# Side-chain requirements for a minibinder against a plasmid mobilization protein

A long helical surface that mixes hydrocarbon with charge poses a chemical problem: a binder must cover the nonpolar side chains while leaving their polar neighbors either solvated or hydrogen bonded. The target here, a plasmid mobilization protein from Bacteroidota, presents such a surface, with leucine, valine and methionine interspersed among amides and carboxylates. All structures are models, and every stated effect on binding comes from a computed interface score rather than a measurement.

Target sequence: MMEEISKSKAGGRPVKIDKLSKRVRVRMSEKDMIQCRKKAQQANLSLPEYIRVIVVKGKVSNIFSAEEQQHKIQLIGMANNLNQLTKEAHTYGLVSVEHDLKESLRNVREILDRYKL

Starting minibinder, 79 residues: ESASLLIALGQQLQNVARELIKEKKKGNPKKVEKLKKKFIKVLIFFILLAIAIIADDEELIEELKEVYKEAEKEFEKSQ

Modelled complex:
């Protein structure tokens, strides 16, 4: 519920509106602040509203999960293995297998890019 | 856990690809064709799960987990 400047005159409505009565101060780099403002603008939200929505409904970064960090390491190893197997498949004329391994490698790399948050 | 399943499928894909290359080196075309069929089965699950993870599609991820569990049972019986 954003600002409530105007008042309704017609009929009663439930007054149960969660008030935004608490404040948390967070320090951000200039770079991060610029990025946040850009994302809020793209979403047609004010910066405070954007931050609140992302924090309340967003997921915690993978940076905070030991299991996810271990999975990242395993995926890096998998990408290296897929790259080597792609080259071997090429060498032995397994053209369709080479193509499929390249696609698999691309997907692994795309997943790894998400861990850079 | 979707990441754990993707890693397991990727390991299977690597193992089948490794065996495929080995049998191609030996000149065993019947085994190569049999292994290509196994490779395609694992590949389909791996690629679909990877796409679902990239798209953050939790419903598809859960569906793929269930389908894979059933396929895994049939796969072991055909060993």

Binder helix 1 runs along the target from H71 past M78 and L85 to Y92, while binder helix 2 follows the target from V97 to R114. Each variant is made from, and compared with, the best design so far, called the incumbent.

## I54M

I54M is predicted to destabilize the complex greatly and is discarded. Binder I54, at the end of helix 2, rests against target N107, E110 and I111, and its backbone hydrogen bonds to target R114. Methionine is longer and more flexible, but the variant cannot be placed reliably on the target, so no new contacts are available to explain the loss.

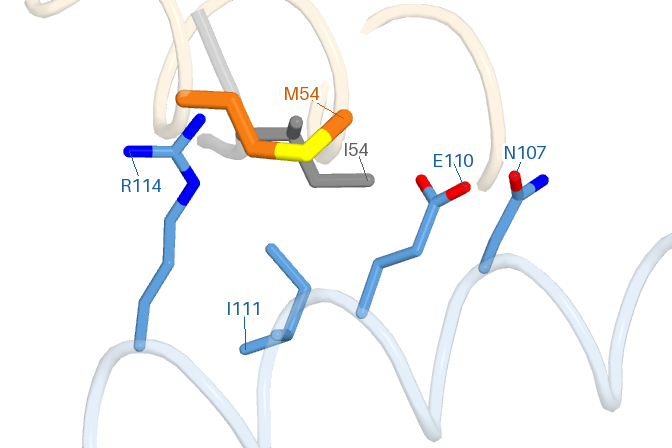
I54M beside target N107, E110, I111 and R114, with the old side chain gray, the new one orange and target residues blue. Throughout, dashed lines are the polar contacts of just the one model drawn; a bond that most other predictions lack is treated as absent in the text.

## I40R

I40R scores above the starting design and becomes the incumbent. Neither side chain at this helix 2 position makes a persistent target contact in this comparison, leaving the gain unexplained. Arginine may simply suit a partly exposed site near an acidic stretch of the target.

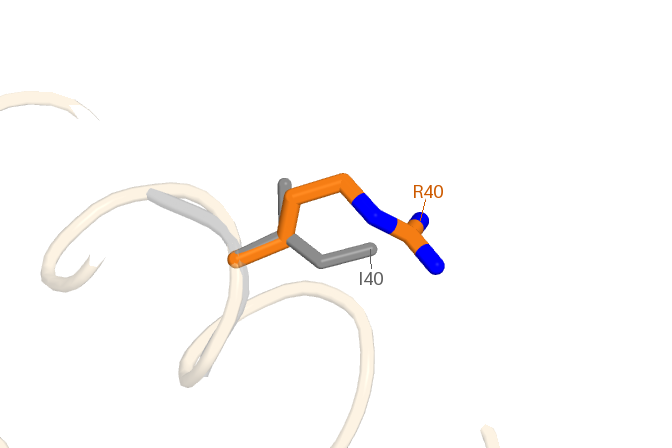
I40R, with no target residue near enough to be drawn.

## A3S

A3S scores level with the incumbent and is not retained. Alanine and serine both lie against target H71 from the start of helix 1, and the added hydroxyl finds no new partner.

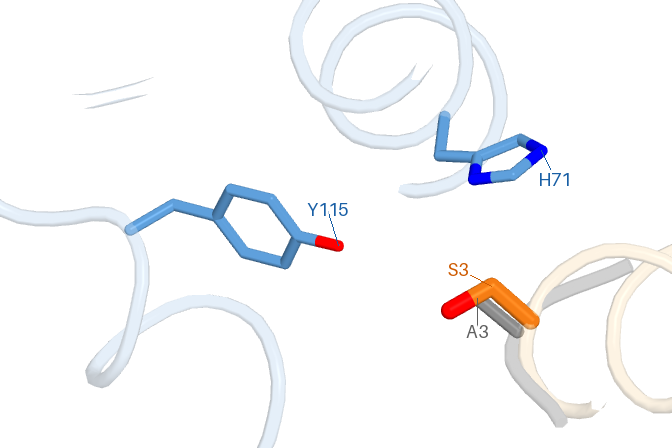
A3S with target H71 and Y115.

## Q14R/F39M/D56Y

Q14R/F39M/D56Y is far inferior by the score and is dropped. In the incumbent, binder Q14 hydrogen bonds to target N81 and touches L85, binder F39 covers target V97, D100 and L101, and binder loop residue D56 forms a salt bridge with target R114. The mutations remove a neutral amide, an aromatic ring and a negative charge at once. No dependable binding geometry emerges, and the loss cannot be assigned to any one of them.

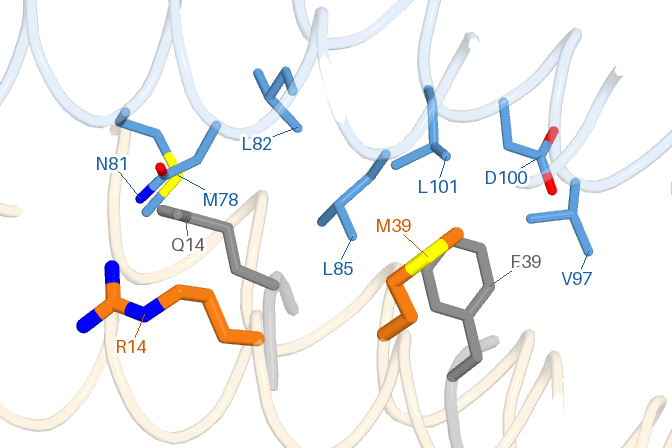
Q14R and F39M among target M78, N81, L82, L85, V97, D100 and L101.

## I7L

I7L leaves predicted binding essentially unchanged, so the incumbent stands. Both isomers reach from helix 1 to target H71, Q74, L75 and M78, suggesting that this patch accepts either branching pattern. An added contact between binder A17 and target L101 brings no evident benefit.

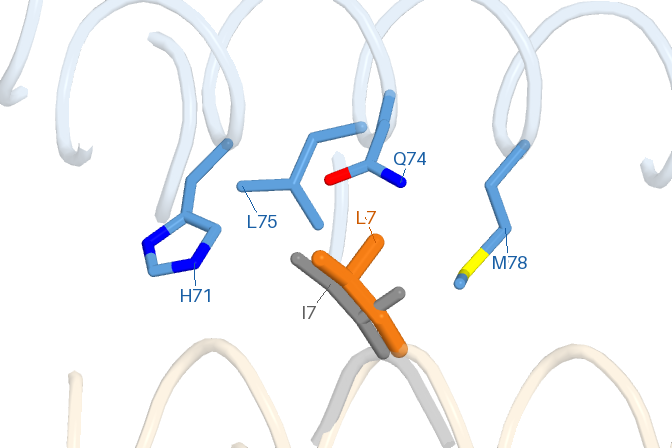
I7L against target H71, Q74, L75 and M78.

## Q11N/F39V/F46L

Q11N/F39V/F46L scores far below the incumbent and is rejected. Binder residue 11 only grazes target M78 in either form. On helix 2, V39 keeps target D100 but loses V97 and L101, while L46 keeps target S104 but loses M78 and V108. The smaller side chains thus give up the nonpolar partners of both rings, a plausible cause that this variant cannot apportion.

The interface also shifts. Binder L6 and L13 gain hydrophobic contacts, whereas binder S4 loses its hydrogen bond to target H71, and binder K24 and I47 part from target Y92 and S104, respectively.

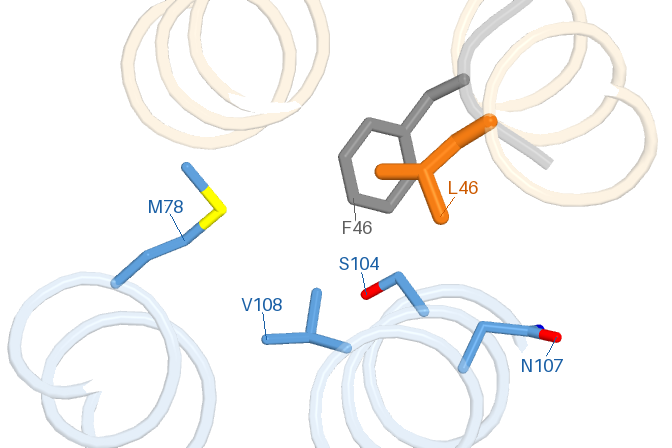
F46L with target M78, S104, N107 and V108.

## F46I

F46I alone is predicted to diminish binding sharply, and phenylalanine stays. The binder ring spans target M78, S104 and V108, linking two helical segments of the site, whereas the isoleucine variant has no well-defined placement. A shorter, β-branched side chain probably cannot bridge that distance, consistent with the reduced reach of leucine at this position.

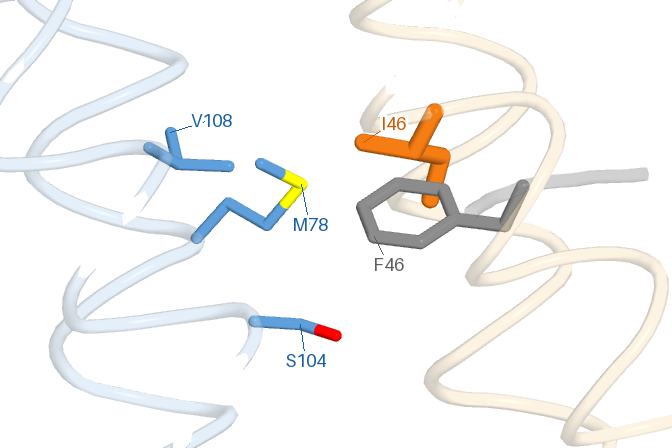
F46I with target M78, S104 and V108.

## I21M

I21M is predicted to destabilize the complex strongly and is not carried forward. Binder I21, on helix 1, contacts target E88 and Y92. Methionine keeps both and adds target L85 and A89, but on helix 2, binder I47 loses target S104 and binder I53 loses its backbone hydrogen bond to target R114. The longer side chain may gain local contact at the expense of the overall fit.

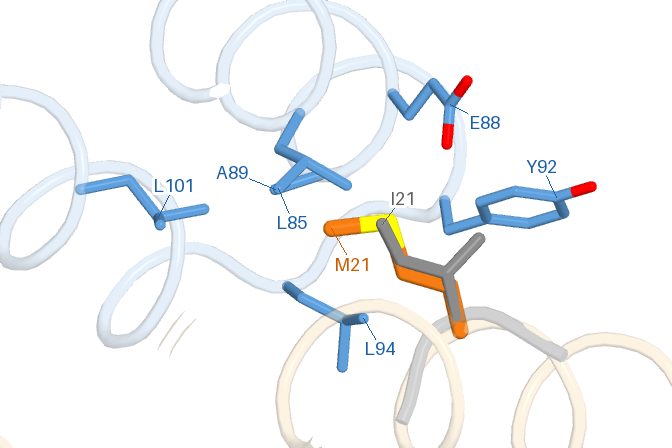
I21M amid target L85, E88, A89, Y92, L94 and L101.

## L6W

L6W is inferior by the score, so leucine remains. Binder L6, on helix 1, only brushes target L75, M78 and I111, while tryptophan presses against target L75, V108 and I111. Elsewhere, binder Q14 gains target L82 and binder I47 loses target S104. One reading is that accommodating the bulky indole disturbs the seating of helix 2.

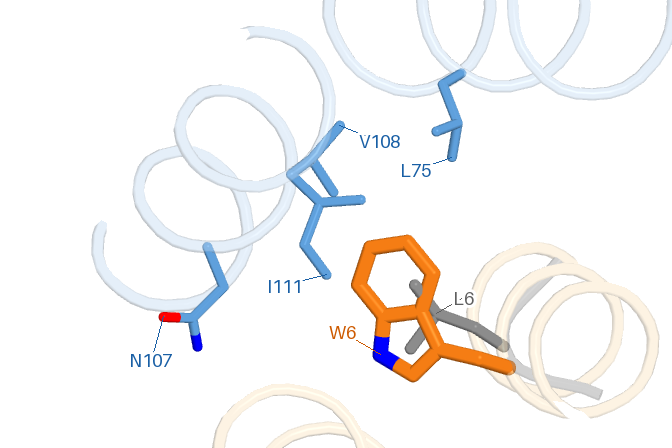
L6W facing target L75, N107, V108 and I111.

## S4A

S4A is neutral by the score and is not adopted. Removing the hydroxyl from this helix 1 residue abolishes its hydrogen bond to target H71, leaving only a glancing contact. That bond appears to contribute little, perhaps because water competes for it at the interface edge.

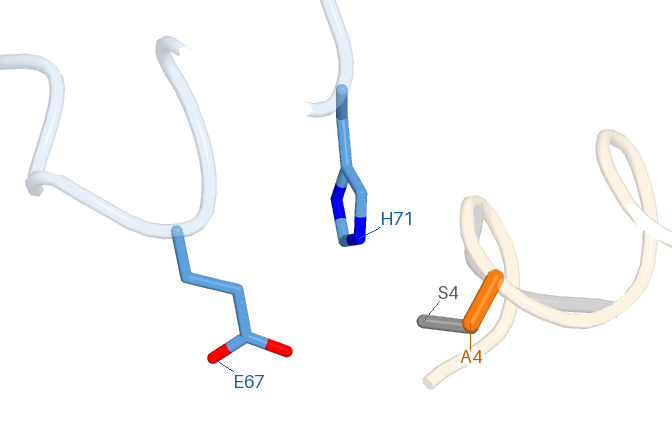
S4A near target E67 and H71.

## L43S

L43S is predicted to stabilize the complex and joins I40R in the incumbent. Binder L43, on helix 2, places hydrocarbon against target D100. Serine maintains that contact and adds a hydrogen bond, which probably suits a carboxylate better than nonpolar burial does. Changes elsewhere may also matter: binder A17 and L20 gain target L85 and L94, respectively, while binder I47 leaves target S104 and the salt bridge from binder D56 to target R114 lapses.

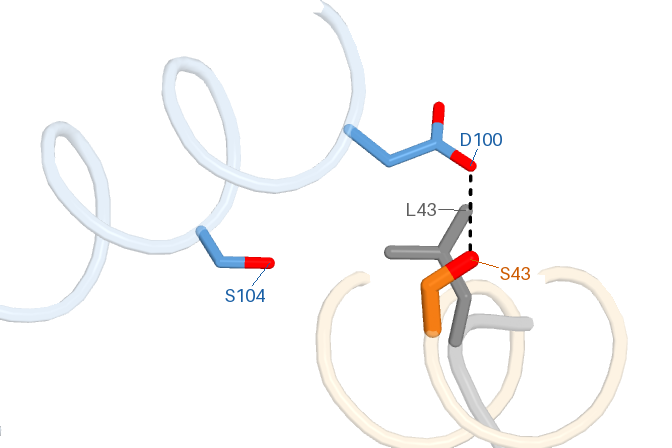
L43S with target D100 and S104.

## S4D/F39V/I54M

S4D/F39V/I54M scores about the same as the incumbent and is set aside. Binder D4 preserves the hydrogen bond to target H71 but approaches the like charge of target E67. Binder V39 only skims target V97 and D100, and binder M54 loses target N107 while keeping E110, I111 and the backbone bond to R114.

Binder S43 separates from target D100, but binder L13 gains target L82 and L101, and binder A17 exchanges target L85 for L101. This repacking may offset the losses. Both F39V and I54M are evidently tolerated in this combination.

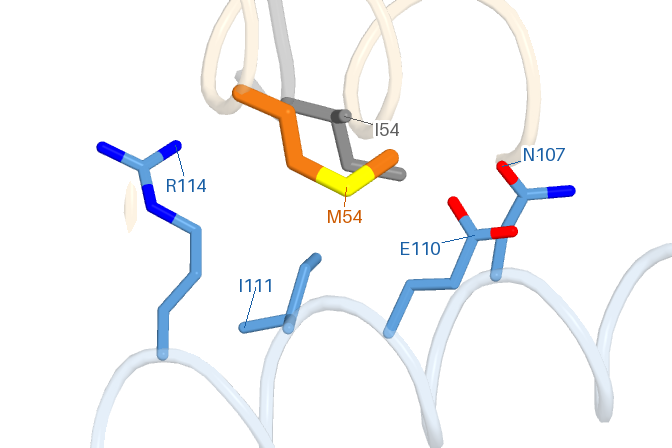
I54M with target N107, E110, I111 and R114.

## V16L

V16L has no appreciable effect on predicted binding and is not kept. Neither residue at this helix 1 position engages the target consistently. Indirect changes appear to cancel or to matter little: binder A17 and R40 gain target L101 and D100, respectively, while binder L20 loses target L94.

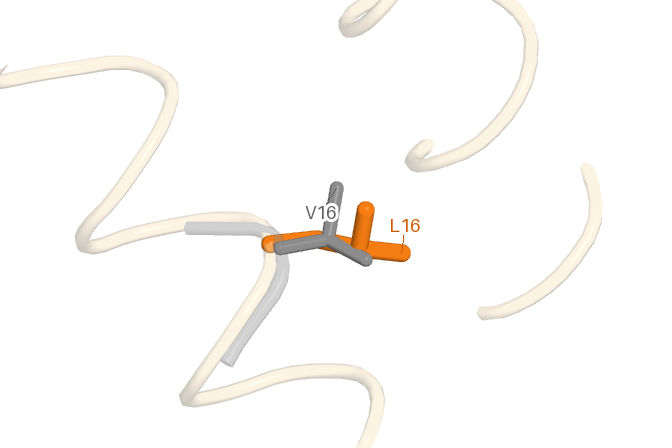
V16L, with no target residue within drawing range.

## L20F/I47L/I54F

L20F/I47L/I54F is predicted to diminish binding greatly and is discarded. In the incumbent, binder L20 meets target L94 and V97, binder I47 meets target E103, and binder I54 meets target N107, E110 and I111. The variant yields no trustworthy docked arrangement. Rings at widely separated points of the interface could cause crowding, but no single mutation is isolated.

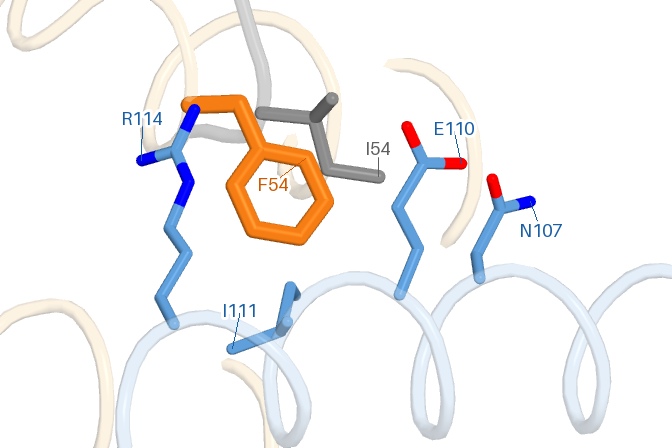
I54F, overlaid on the earlier design's pose, with target N107, E110, I111 and R114.

## Y68F

Y68F scores on a par with the incumbent, which remains in place. Binder residue 68 lies on helix 3 and has no lasting target contact with or without its hydroxyl.

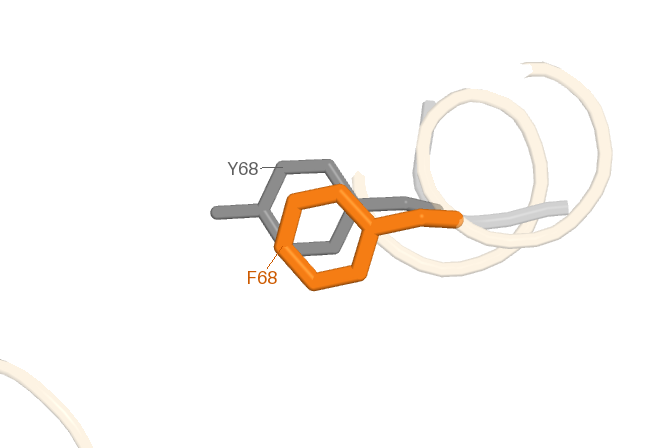
Y68F, with no target residue close enough to appear.

## E1S/S4D/Y68F

E1S/S4D/Y68F is predicted to boost binding, and all three mutations enter the incumbent. Binder E1 has no regular target contact, whereas S1 lightly touches target E67 and H71. Binder D4 retains the hydrogen bond to target H71 despite lying near target E67, and binder F68 stays out of the interface. The salt bridge from binder D56 to target R114 returns.

Removing the N-terminal glutamate may ease repulsion near target E67. However, E1S is not tested alone, so the gain belongs to the combination, even though S4D and Y68F each appear in earlier neutral variants.

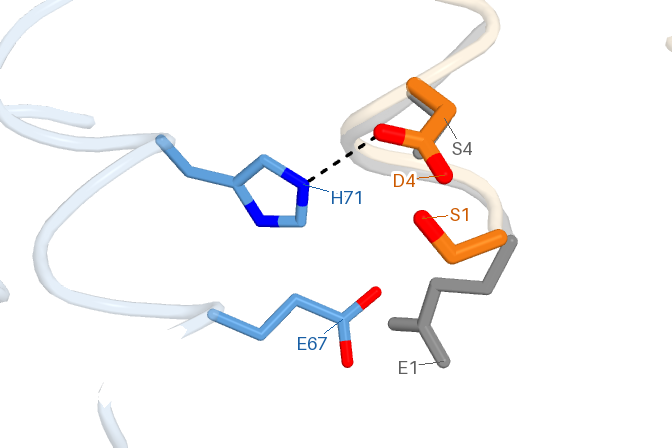
E1S and S4D beside target E67 and H71.

## I54M

I54M now scores about level with the incumbent, and isoleucine is retained. Methionine keeps target E110 and I111 but loses N107, and binder S43 loses its hydrogen bond to target D100. The same mutation carries a large predicted penalty in the starting design, so its effect depends on the surrounding sequence. The contacts do not reveal why.

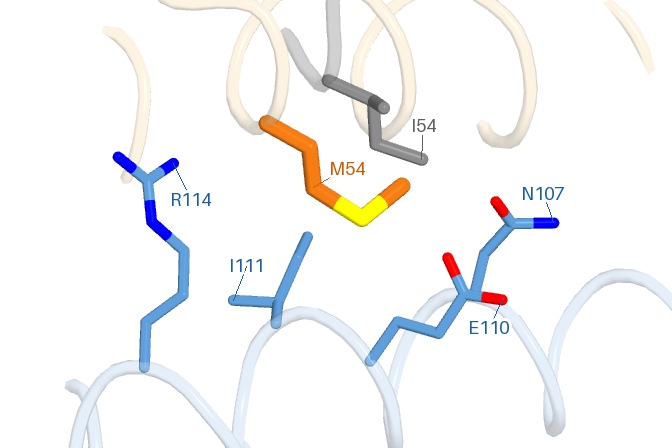
I54M next to target N107, E110, I111 and R114.

## S1R/Q14E/F46I

S1R/Q14E/F46I scores far below the incumbent and is rejected. Binder R1 gives up the light contacts with target E67 and H71. Binder E14 still hydrogen bonds to target N81 but loses L85, and binder I46 reaches target M78 without S104 or V108. Binder I7 and L20 also lose target M78 and L94, respectively, and binder S43 no longer hydrogen bonds to target D100. F46I is a plausible contributor given its earlier effect alone, although both new charges may add to the penalty.

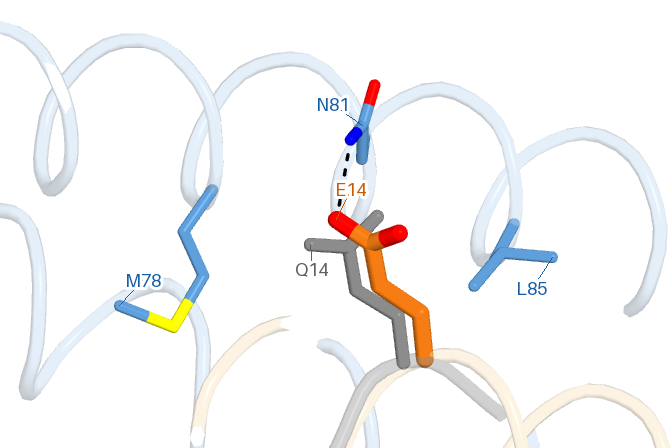
Q14E with target M78, N81 and L85, the old binder overlaid on the new pose.

## A3M

A3M makes no clear difference to the score and is not adopted. Methionine, like alanine and serine, contacts target H71 and gains no further steady partner, suggesting that this peripheral position tolerates a range of sizes.

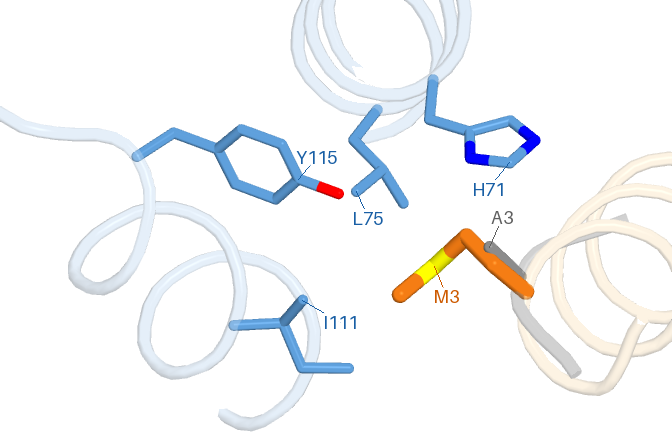
A3M with target H71, L75, I111 and Y115.

## E1S/S4D/I40R/L43S/Y68F

The best design overall carries E1S/S4D/I40R/L43S/Y68F. It is far superior to the starting design by the score, and its interface is predicted with confidence. In this model, target D100 receives both a hydrogen bond from binder S43 and a salt bridge from binder R40, the latter not seen when I40R first enters.

Final sequence: SSADLLIALGQQLQNVARELIKEKKKGNPKKVEKLKKKFRKVSIFFILLAIAIIADDEELIEELKEVFKEAEKEFEKSQ

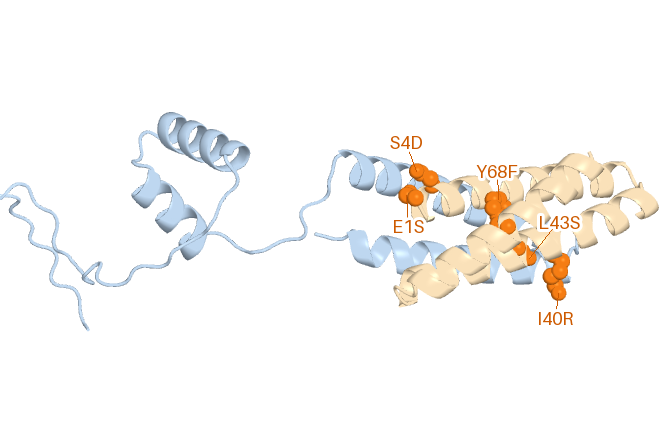
The final complex, with the target pale blue, the binder pale orange and side chains that differ from the start as orange spheres.

## What the predictions favor

The predictions favor a nonpolar core with polar partners for the target's charged and amide groups. The clearest preferences are phenylalanine at binder position 46, spanning target M78, S104 and V108, and isoleucine over methionine at position 21, against target E88 and Y92. Near target D100, they favor a small hydrogen-bond donor at binder position 43 and arginine at 40.

Binder position 7 accepts isoleucine or leucine. Binder Q14 pairs with target N81 and binder L20 covers target L94 and V97, although neither is varied alone. Binder F39 and I54 are reasonable defaults whose replacement is tolerated only in some backgrounds, while positions 3, 4, 16 and 68 accept the substitutions tried.

The predictions argue against a smaller aliphatic residue at binder position 46, tryptophan at 6, methionine at 21 and leucine against target D100. Added bulk deserves particular caution, since a side chain can touch more of this target while the complex as a whole scores lower.